# Designing a nanobody against the UPF0235 protein SAMN05421760_101452

A lysine on a loop near the C terminus stands out at this site, which also takes in a stretch of strand and several helical leucines. The target is the UPF0235 protein SAMN05421760_101452 from Gammaproteobacteria, and the binder was a 112-residue nanobody. All structures and binding outcomes here were computed, with no affinity measurements behind them.

Target sequence: MSFYQWRGDVLTLSCHIQPKSSRNEIVGLYDDSVKIRITAPPVDGKANAHLIKILAKLFGVSKSAVTITSGESGRKKVVRIEDPGKLPELLNIERT

Starting nanobody: EVQLVESGGGLVQAGGSLRLSCVASGINPDLDRVAWYRQPPGNERDWVATIVDDLLQYADSVKGRFTVSRDNAKNTLYLQMNSLEPEDTATYYCWDYNKRIWGQGTLVTVSS

Modelled complex:
């Protein structure tokens, strides 16, 4: 079971997002996704923009390299990250 | 050069609380990507909690009992430890992922 997949230099993450939290936090793995708490409210794309900003910084890429490819209006999201500059200590992602 | 110095360890009874501090000093003492680890007697260092930028993560064994935080104005990383158990007995270290340095450690002993 894995919350991530590589296709060449592109990383895909399966995420479960909990918005309007008191802090940003990697909560853990749930089935085949990583649960992430974020502080942003769940309105008008603010949660998506905040998630993109967090992941871009975490993986050392520009925001344009981070795309939500599925679940833009839901809590379960698939995120595509192009050519990550670094792999975050928090997620223990290995390159295969 | 940067140094990390932990403090706040000691002897505490089970159910008690301690707050550990890790103070960074030297040139560019930022604590942007940092963690707490612990080494129980006779064992390897185990990960405890991490702050990377503003994103937190905890080991399952400490969730709900430990809180990691930092004060960038004081260049200090904190670990608030509540509901301590004898299994929490260890030397606690701070680790900086960017600078790849460890602190000297502070011993926590939890007695029953």
């Amino acid at each position: 079971m894995s919350f991530y997949q590589w296709r060449g230099d592109v990383l895909t993450l399966s995420c479960h997002i909990q918005p309007k939290s008191s802090r940003n936090e990697i909560v853990g793995l749930y089935d085949d996704s990583v649960k992430i708490r974020i502080t942003a409210p769940p309105v008008d794309g603010k949660a998506n923009a905040h998630l993109i900003k967090i992941l871009a910084k975490l993986f050392g890429v520009s925001k344009s390299a981070v795309t939500i490819t599925s679940g833009e209006s839901g809590r379960k999201k698939v995120v595509r990250i192009e050519d990550p500059g670094k792999l975050p200590e928090l997620l223990n992602i290995e390159r295969t | 050069e940067v140094q990390l110095v932990e403090s706040g360890g000691g002897l505490v009874q089970a159910g008690g609380s301690l707050r550990l501090s890790c103070v960074a000093s030297g040139i560019n003492p930022d604590l942007d990507r940092v963690a707490w680890y612990r080494q129980p007697p006779g064992n390897e260092r185990d990960w405890v909690a991490t702050i990377v930028d503003d994103l937190l993560q905890y080991a399952d064994s400490v969730k709900g009992r430990f809180t990691v935080s930092r004060d960038n104005a004081k260049n200090t990383l904190y670990l608030q430890m509540n509901s301590l158990e004898p299994e929490d007995t260890a030397t606690y270290y701070c680790w900086d992922y960017n600078k790849r340095i460890w602190g000297q450690g502070t011993l926590v002993t939890v007695s029953s």

Residues are numbered sequentially along each chain, not by an antibody scheme. The starting nanobody could not be placed reliably on the target. Each mutant was made from the best design so far and compared with it.

## 1. R100K

R100K, in CDR3, was predicted to boost binding and was kept. The nanobody now took up a defined position, although its new lysine made no lasting contact with the target. Both side chains are positive, and the contacts did not explain the gain.

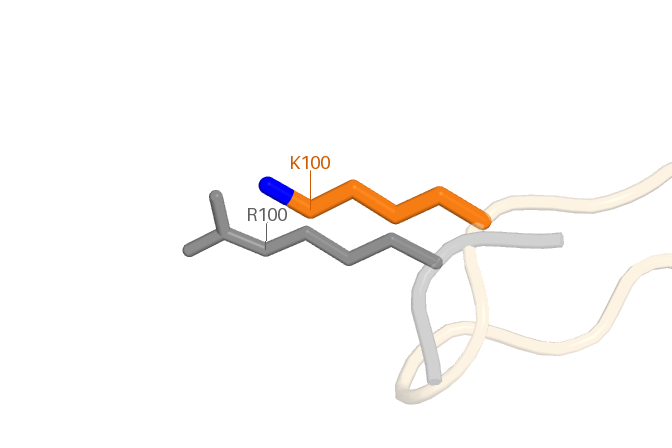
R100K, with the old side chain in gray and the new one in orange; target residues, blue in the close-ups, are too distant to appear here. The close-ups each come from a single predicted structure, whose polar contacts are dashed; the text follows the consensus of the predictions, so the two can differ.

## 2. Q57I

With Q57I in CDR2, computed binding went down sharply, so the change was dropped. The glutamine had rested against target I26 and L90 and hydrogen-bonded to the L90 backbone. Isoleucine suits greasy neighbors, but its side chain cannot form that bond, which may be why the mutant had no reliable placement.

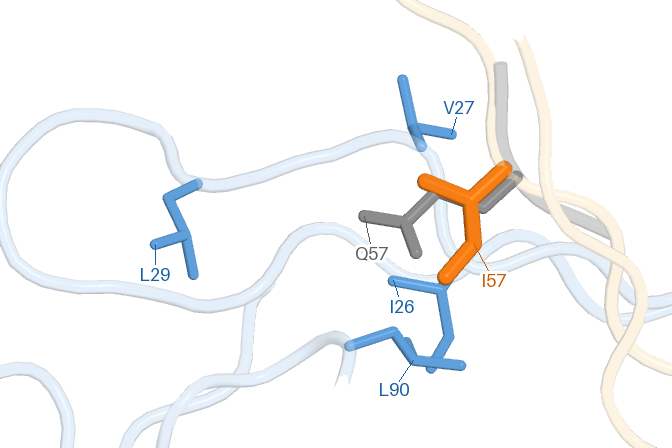
Q57I beside target I26, V27, L29 and L90.

## 3. R33Q

The modelled interface deteriorated greatly with R33Q in CDR1, and arginine stayed. It had formed a salt bridge with target E89 while lying against the similarly charged target K86. Glutamine removed the repulsion but also the bridge, apparently offering too little in return, and the complex became uncertain.

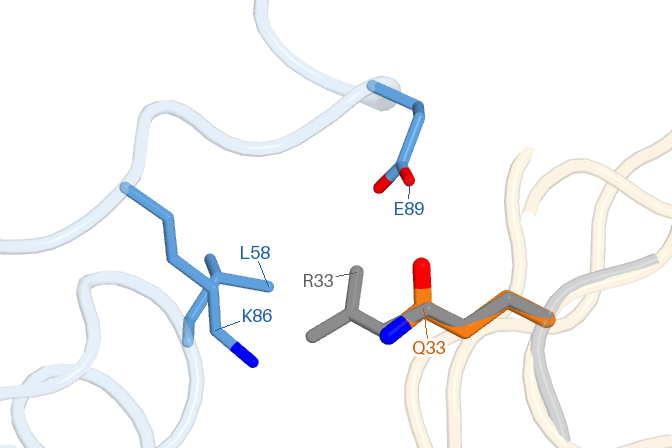
R33Q laid onto the earlier design's pose, with target L58, K86 and E89.

## 4. Q57L

Q57L was predicted to diminish binding severely and was discarded. Leucine branches farther from the backbone than isoleucine, yet it too left the nanobody without a dependable position. That suggested the problem lay in losing glutamine's polar tip, and with it the bond to the target L90 backbone.

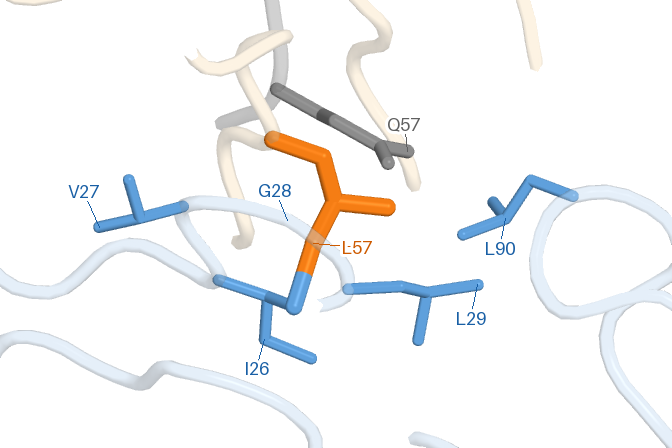
Q57L with target I26, V27, G28, L29 and L90.

## 5. Q57F

Computed binding also went far down with Q57F, leaving the best design so far unchanged. An aromatic ring might in principle have covered target I26 and L90, but no convincing complex emerged. Extra hydrophobic surface seemed a poor substitute for the slender, hydrogen-bonding glutamine.

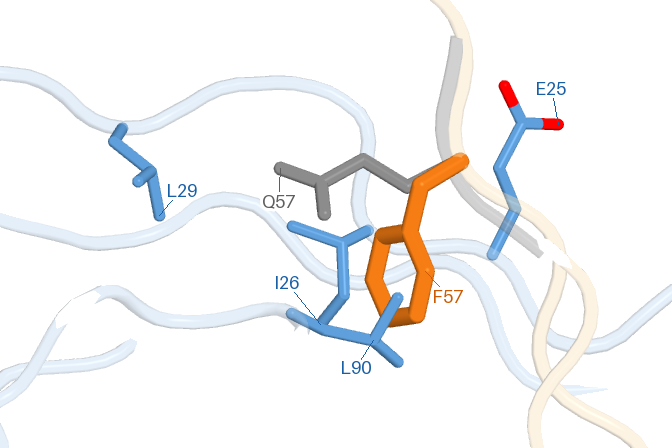
Q57F overlaid on the earlier design's pose, near target E25, I26, L29 and L90.

## 6. V52I

V52I, in CDR2, made the modelled interface deteriorate and was not kept. Valine had nestled against target L58 and L90, whereas the isoleucine mutant could not be positioned with confidence. The change added just one carbon, so space against these leucines may have been tight.

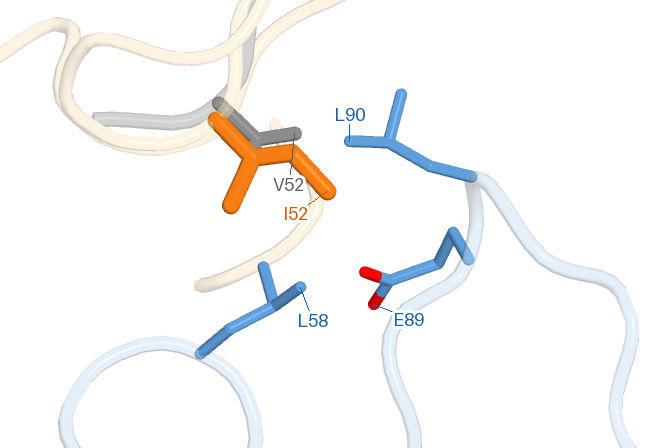
V52I next to target L58, E89 and L90.

## 7. Y97M

Y97M, in CDR3, was predicted to diminish binding greatly, so tyrosine remained. Its ring had leaned on target E89, and with methionine the nanobody's placement became doubtful. A flexible, nonpolar chain was perhaps a poor match for this charged part of the target.

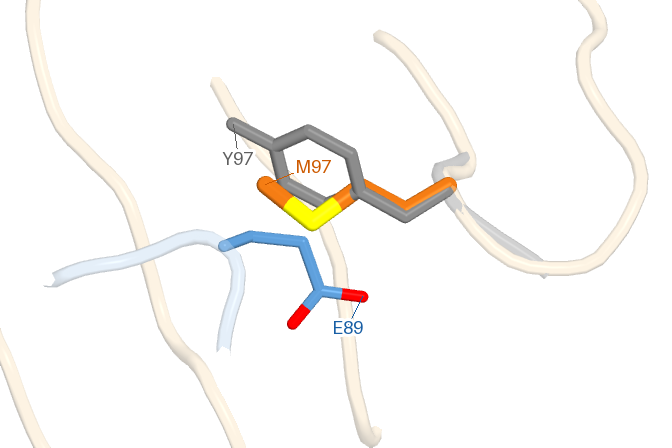
Y97M laid onto the earlier design's pose, beside target E89.

## 8. R33Y

The modelled interface improved greatly with R33Y, which joined R100K in the best design so far. Tyrosine gave up the salt bridge to target E89, but it lay against target L58 and K86 without charge repulsion and hydrogen-bonded to the L58 backbone.

The whole nanobody also shifted. Binder D32 gained a salt bridge to target K57, while framework Y37 hydrogen-bonded to target E89 and framework W47 settled against it. Binder T50 and Q57 lost touch with target L90, as did binder Y58 with target E25. The benefit may have come from this rearrangement as much as from the ring itself.

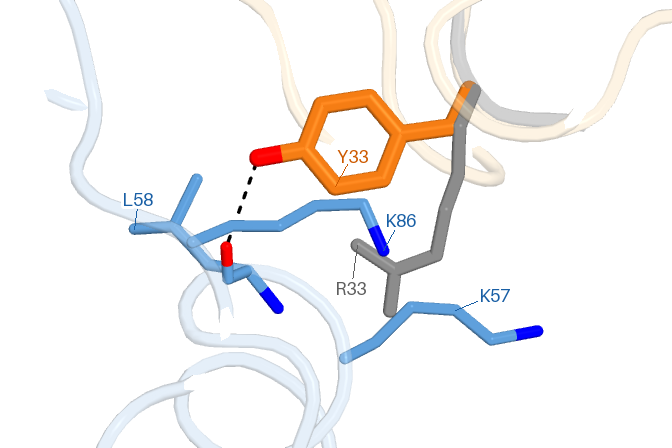
R33Y with the old binder laid onto the new pose, showing target K57, L58 and K86.

## 9. Y97D

Computed binding went up with Y97D, and the change was carried forward. In the shifted complex, tyrosine had only grazed target K86 and E89. Aspartate formed a salt bridge and a backbone hydrogen bond with K86, so charge pairing was the likely benefit. Binder Y37 also closed in on target E89, while binder K100 ended up near the like charge of target K86.

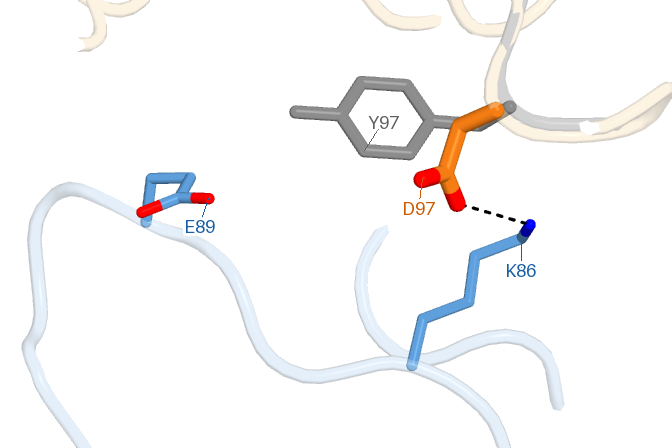
Y97D with target K86 and E89.

## 10. N28S

N28S, in CDR1, left predicted binding about the same and was not adopted. Neither asparagine nor serine held a persistent contact with the target. The salt bridge between binder D32 and target K57 disappeared, which suggested that it had contributed little.

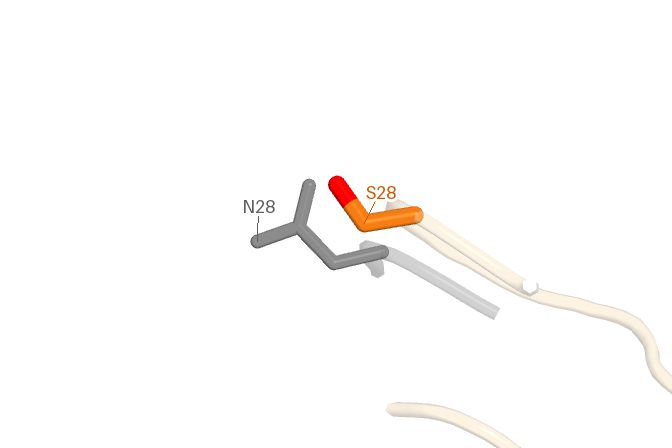
N28S, with no target residue near enough to draw.

## 11. Q57W

With Q57W, the modelled interface deteriorated badly, and glutamine was retained. By now the glutamine touched only target I26, while tryptophan reached target P88, L90 and L91 as well. However, binder Y37 and W47 lost their hold on target E89. The bulky ring appeared to gain its contacts at the expense of more valuable ones made by the framework.

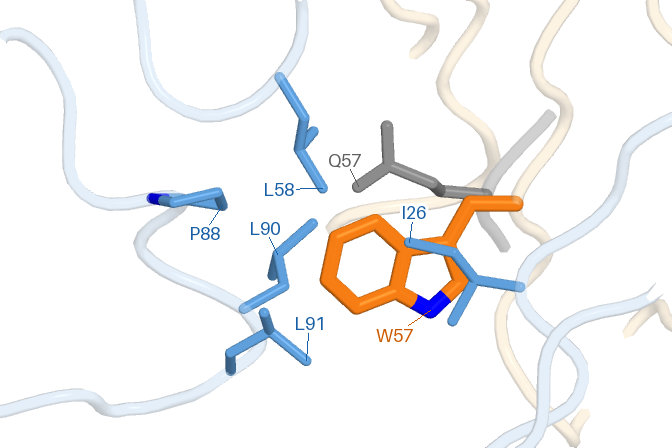
Q57W among target I26, L58, P88, L90 and L91.

## 12. L55F

L55F, in CDR2, was predicted to diminish binding and was set aside. Leucine had fitted among target N24, E25, I26, I54 and L58. Phenylalanine left L58 and extended to target I36, I38 and H50. New contacts also linked binder V52 to target I54, binder D53 to target K53, and binder D54 to target H50.

In exchange, binder Y33 lost its bond to the target L58 backbone, and binder L56 drew away from target R23 and E25. The larger ring probably disturbed the fit of the surrounding loops.

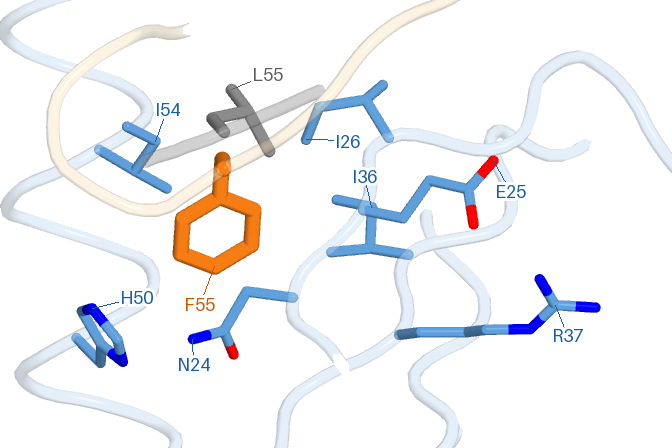
L55F surrounded by target N24, E25, I26, I36, R37, H50 and I54.

## 13. D97Q

D97Q sent computed binding steeply down, so aspartate stayed. Glutamine still lay against target K86, but without the salt bridge or backbone hydrogen bond, and binder Y37 sat less closely on target E89. Binder K100 was no longer near target K86, but that did not compensate. The result supported the idea that negative charge mattered here.

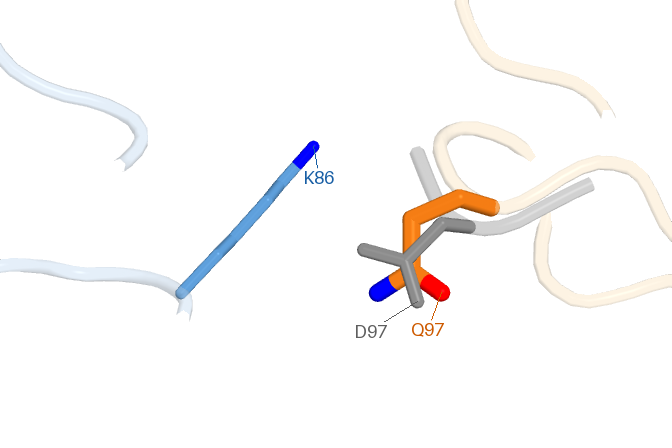
D97Q beside target K86.

## 14. N98W

N98W, in CDR3, brought a large predicted loss of binding and was rejected. Asparagine had hydrogen-bonded to target K86, whereas tryptophan merely brushed target K57. Binder Y58 regained contact with target E25, and binder D32 lost its bridge to target K57. Removing a polar partner of K86 was the likeliest cost, though bulk may have added to it.

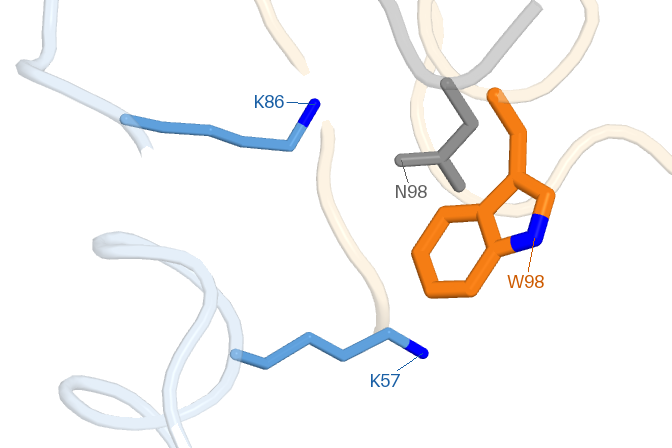
N98W with target K57 and K86.

## 15. N98L

The modelled interface deteriorated heavily with N98L too, and asparagine was kept. Leucine is close to asparagine in size, but it only skimmed target K86, which pointed to the missing hydrogen bond more than to bulk. The bridge from binder D32 to target K57 and the packing of binder Y37 against target E89 were also lost.

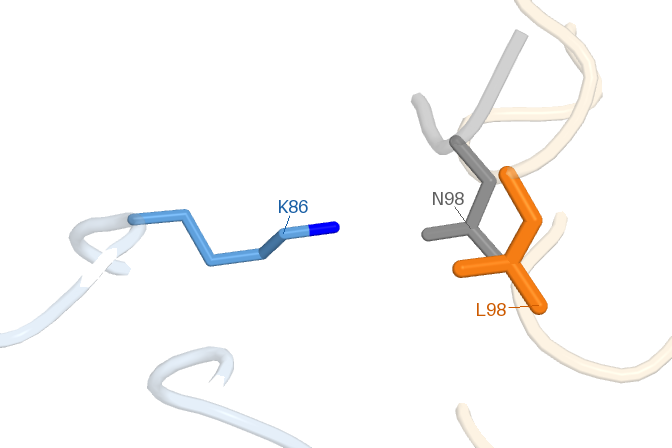
N98L next to target K86.

## 16. D54L

D54L, in CDR2, was predicted to diminish binding strongly and went no further. Aspartate had hydrogen-bonded to target N24, and the leucine mutant had no trustworthy placement. A hydrocarbon side chain cannot make that bond, which may have helped hold CDR2 beside the target strand.

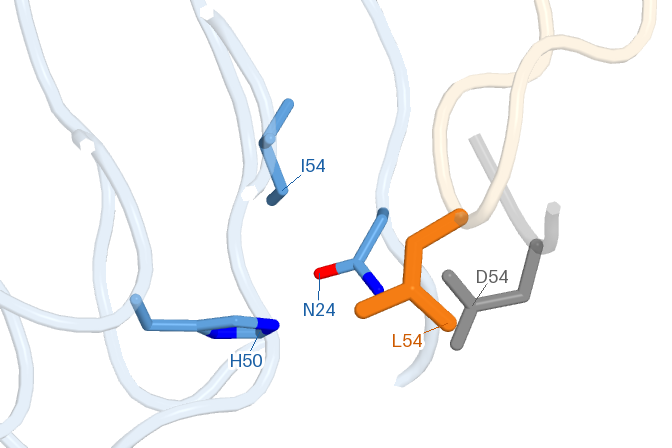
D54L superimposed on the earlier design's pose, with target N24, H50 and I54.

## 17. D32E and Y33R

Together, D32E and Y33R left computed binding essentially level, and neither was adopted. Binder E32 made only glancing contact with target K57, where aspartate had formed a salt bridge. Binder R33 hydrogen-bonded to the backbones of target K57 and L58 but put positive charge against target K86. Binder Y58 gained contact with target E25, while binder N98 lost its bond to target K86 and binder Y37 its packing against target E89.

Arginine may have been tolerable now because it reached the same backbone as tyrosine, with binder D97 offsetting its charge. The effects of the two changes could not be separated.

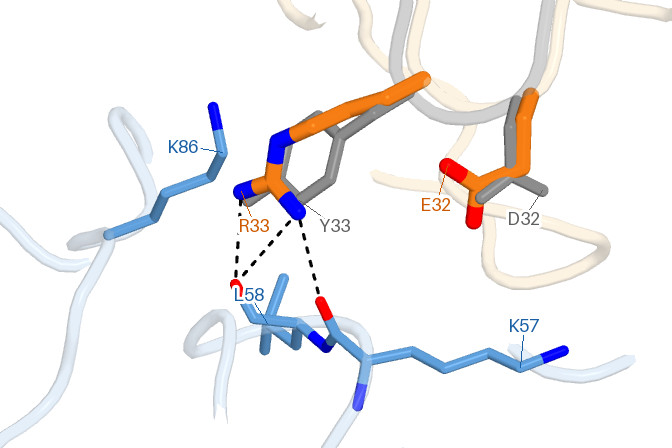
D32E and Y33R with target K57, L58 and K86.

## 18. D53E

Computed binding went down markedly with D53E in CDR2, and the change was discarded. Aspartate had lain against target K57 and formed a salt bridge with it. Glutamate kept the charge, yet no well-defined complex resulted, suggesting that side-chain length mattered as well.

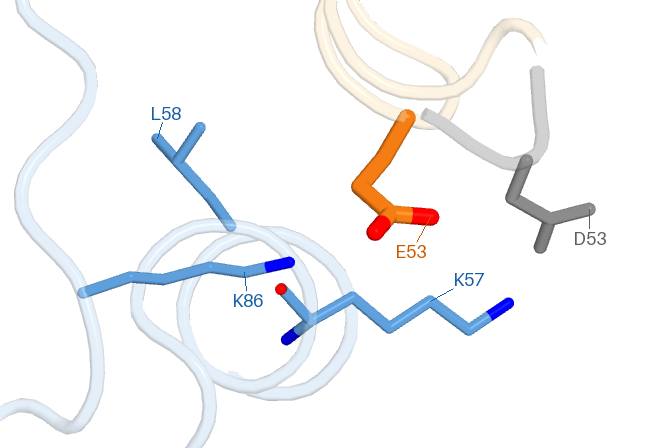
D53E near target K57, L58 and K86.

## 19. N28S and V34A

The CDR1 pair N28S and V34A was predicted to boost binding, and both were kept. Neither position engaged the target consistently before or after, and binder D32 lost its bridge to target K57, so the contacts did not explain the gain. Since N28S alone had been neutral, V34A or the combination may have adjusted the loop's shape, but V34A was never tried alone.

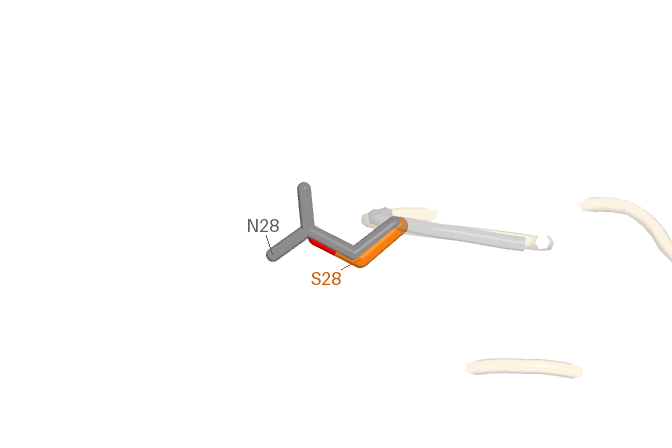
N28S, with no target residue within drawing range.

## The final design and what the target wants

The best design overall carried N28S, R33Y, V34A, Y97D and R100K. Its predicted binding was far better than that of the start, and its interface was modelled with confidence.

Final nanobody: EVQLVESGGGLVQAGGSLRLSCVASGISPDLDYAAWYRQPPGNERDWVATIVDDLLQYADSVKGRFTVSRDNAKNTLYLQMNSLEPEDTATYYCWDDNKKIWGQGTLVTVSS

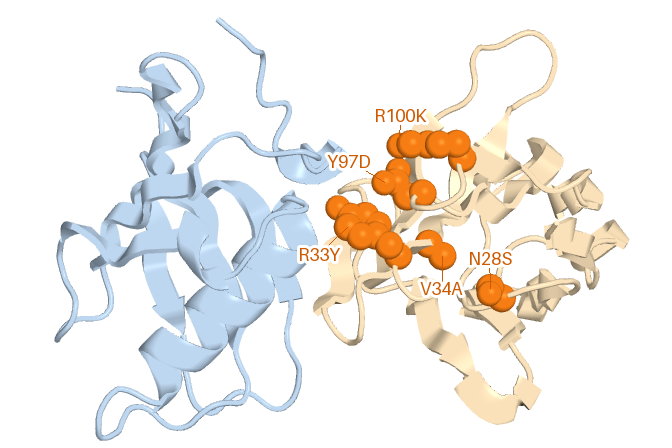
The whole final complex, with the target in pale blue, the binder in pale orange and the side chains that differ from the start as orange spheres.

Around target K86, the predictions favored compact polar partners: aspartate at binder position 97 for a salt bridge and asparagine at 98 for a hydrogen bond. Tyrosine at binder position 33 lay against that lysine and bonded to the target L58 backbone, although arginine with D32E did about as well in a later background.

In CDR2, they favored the original residues wherever changes were tried. Binder V52 and L55 supplied modest aliphatic side chains against target L58, and binder Q57 rested on target I26. The short acids D53 and D54 met target K57 and N24, respectively.

Other contacts were present in the final model but never tested directly. The backbone of binder L56 paired with those of target N24 and I26, framework Y37 and W47 held target E89, and framework K63 bonded to the target V27 backbone.

The predictions argued against hydrophobic replacements at binder positions 54, 57 and 98, larger side chains at 52, 53 and 55, and removal of the charge at 97. Larger rings at 55 and 57 reached more of the target yet lowered computed binding, so the favored binder was one with closely sized side chains and well-placed polar groups.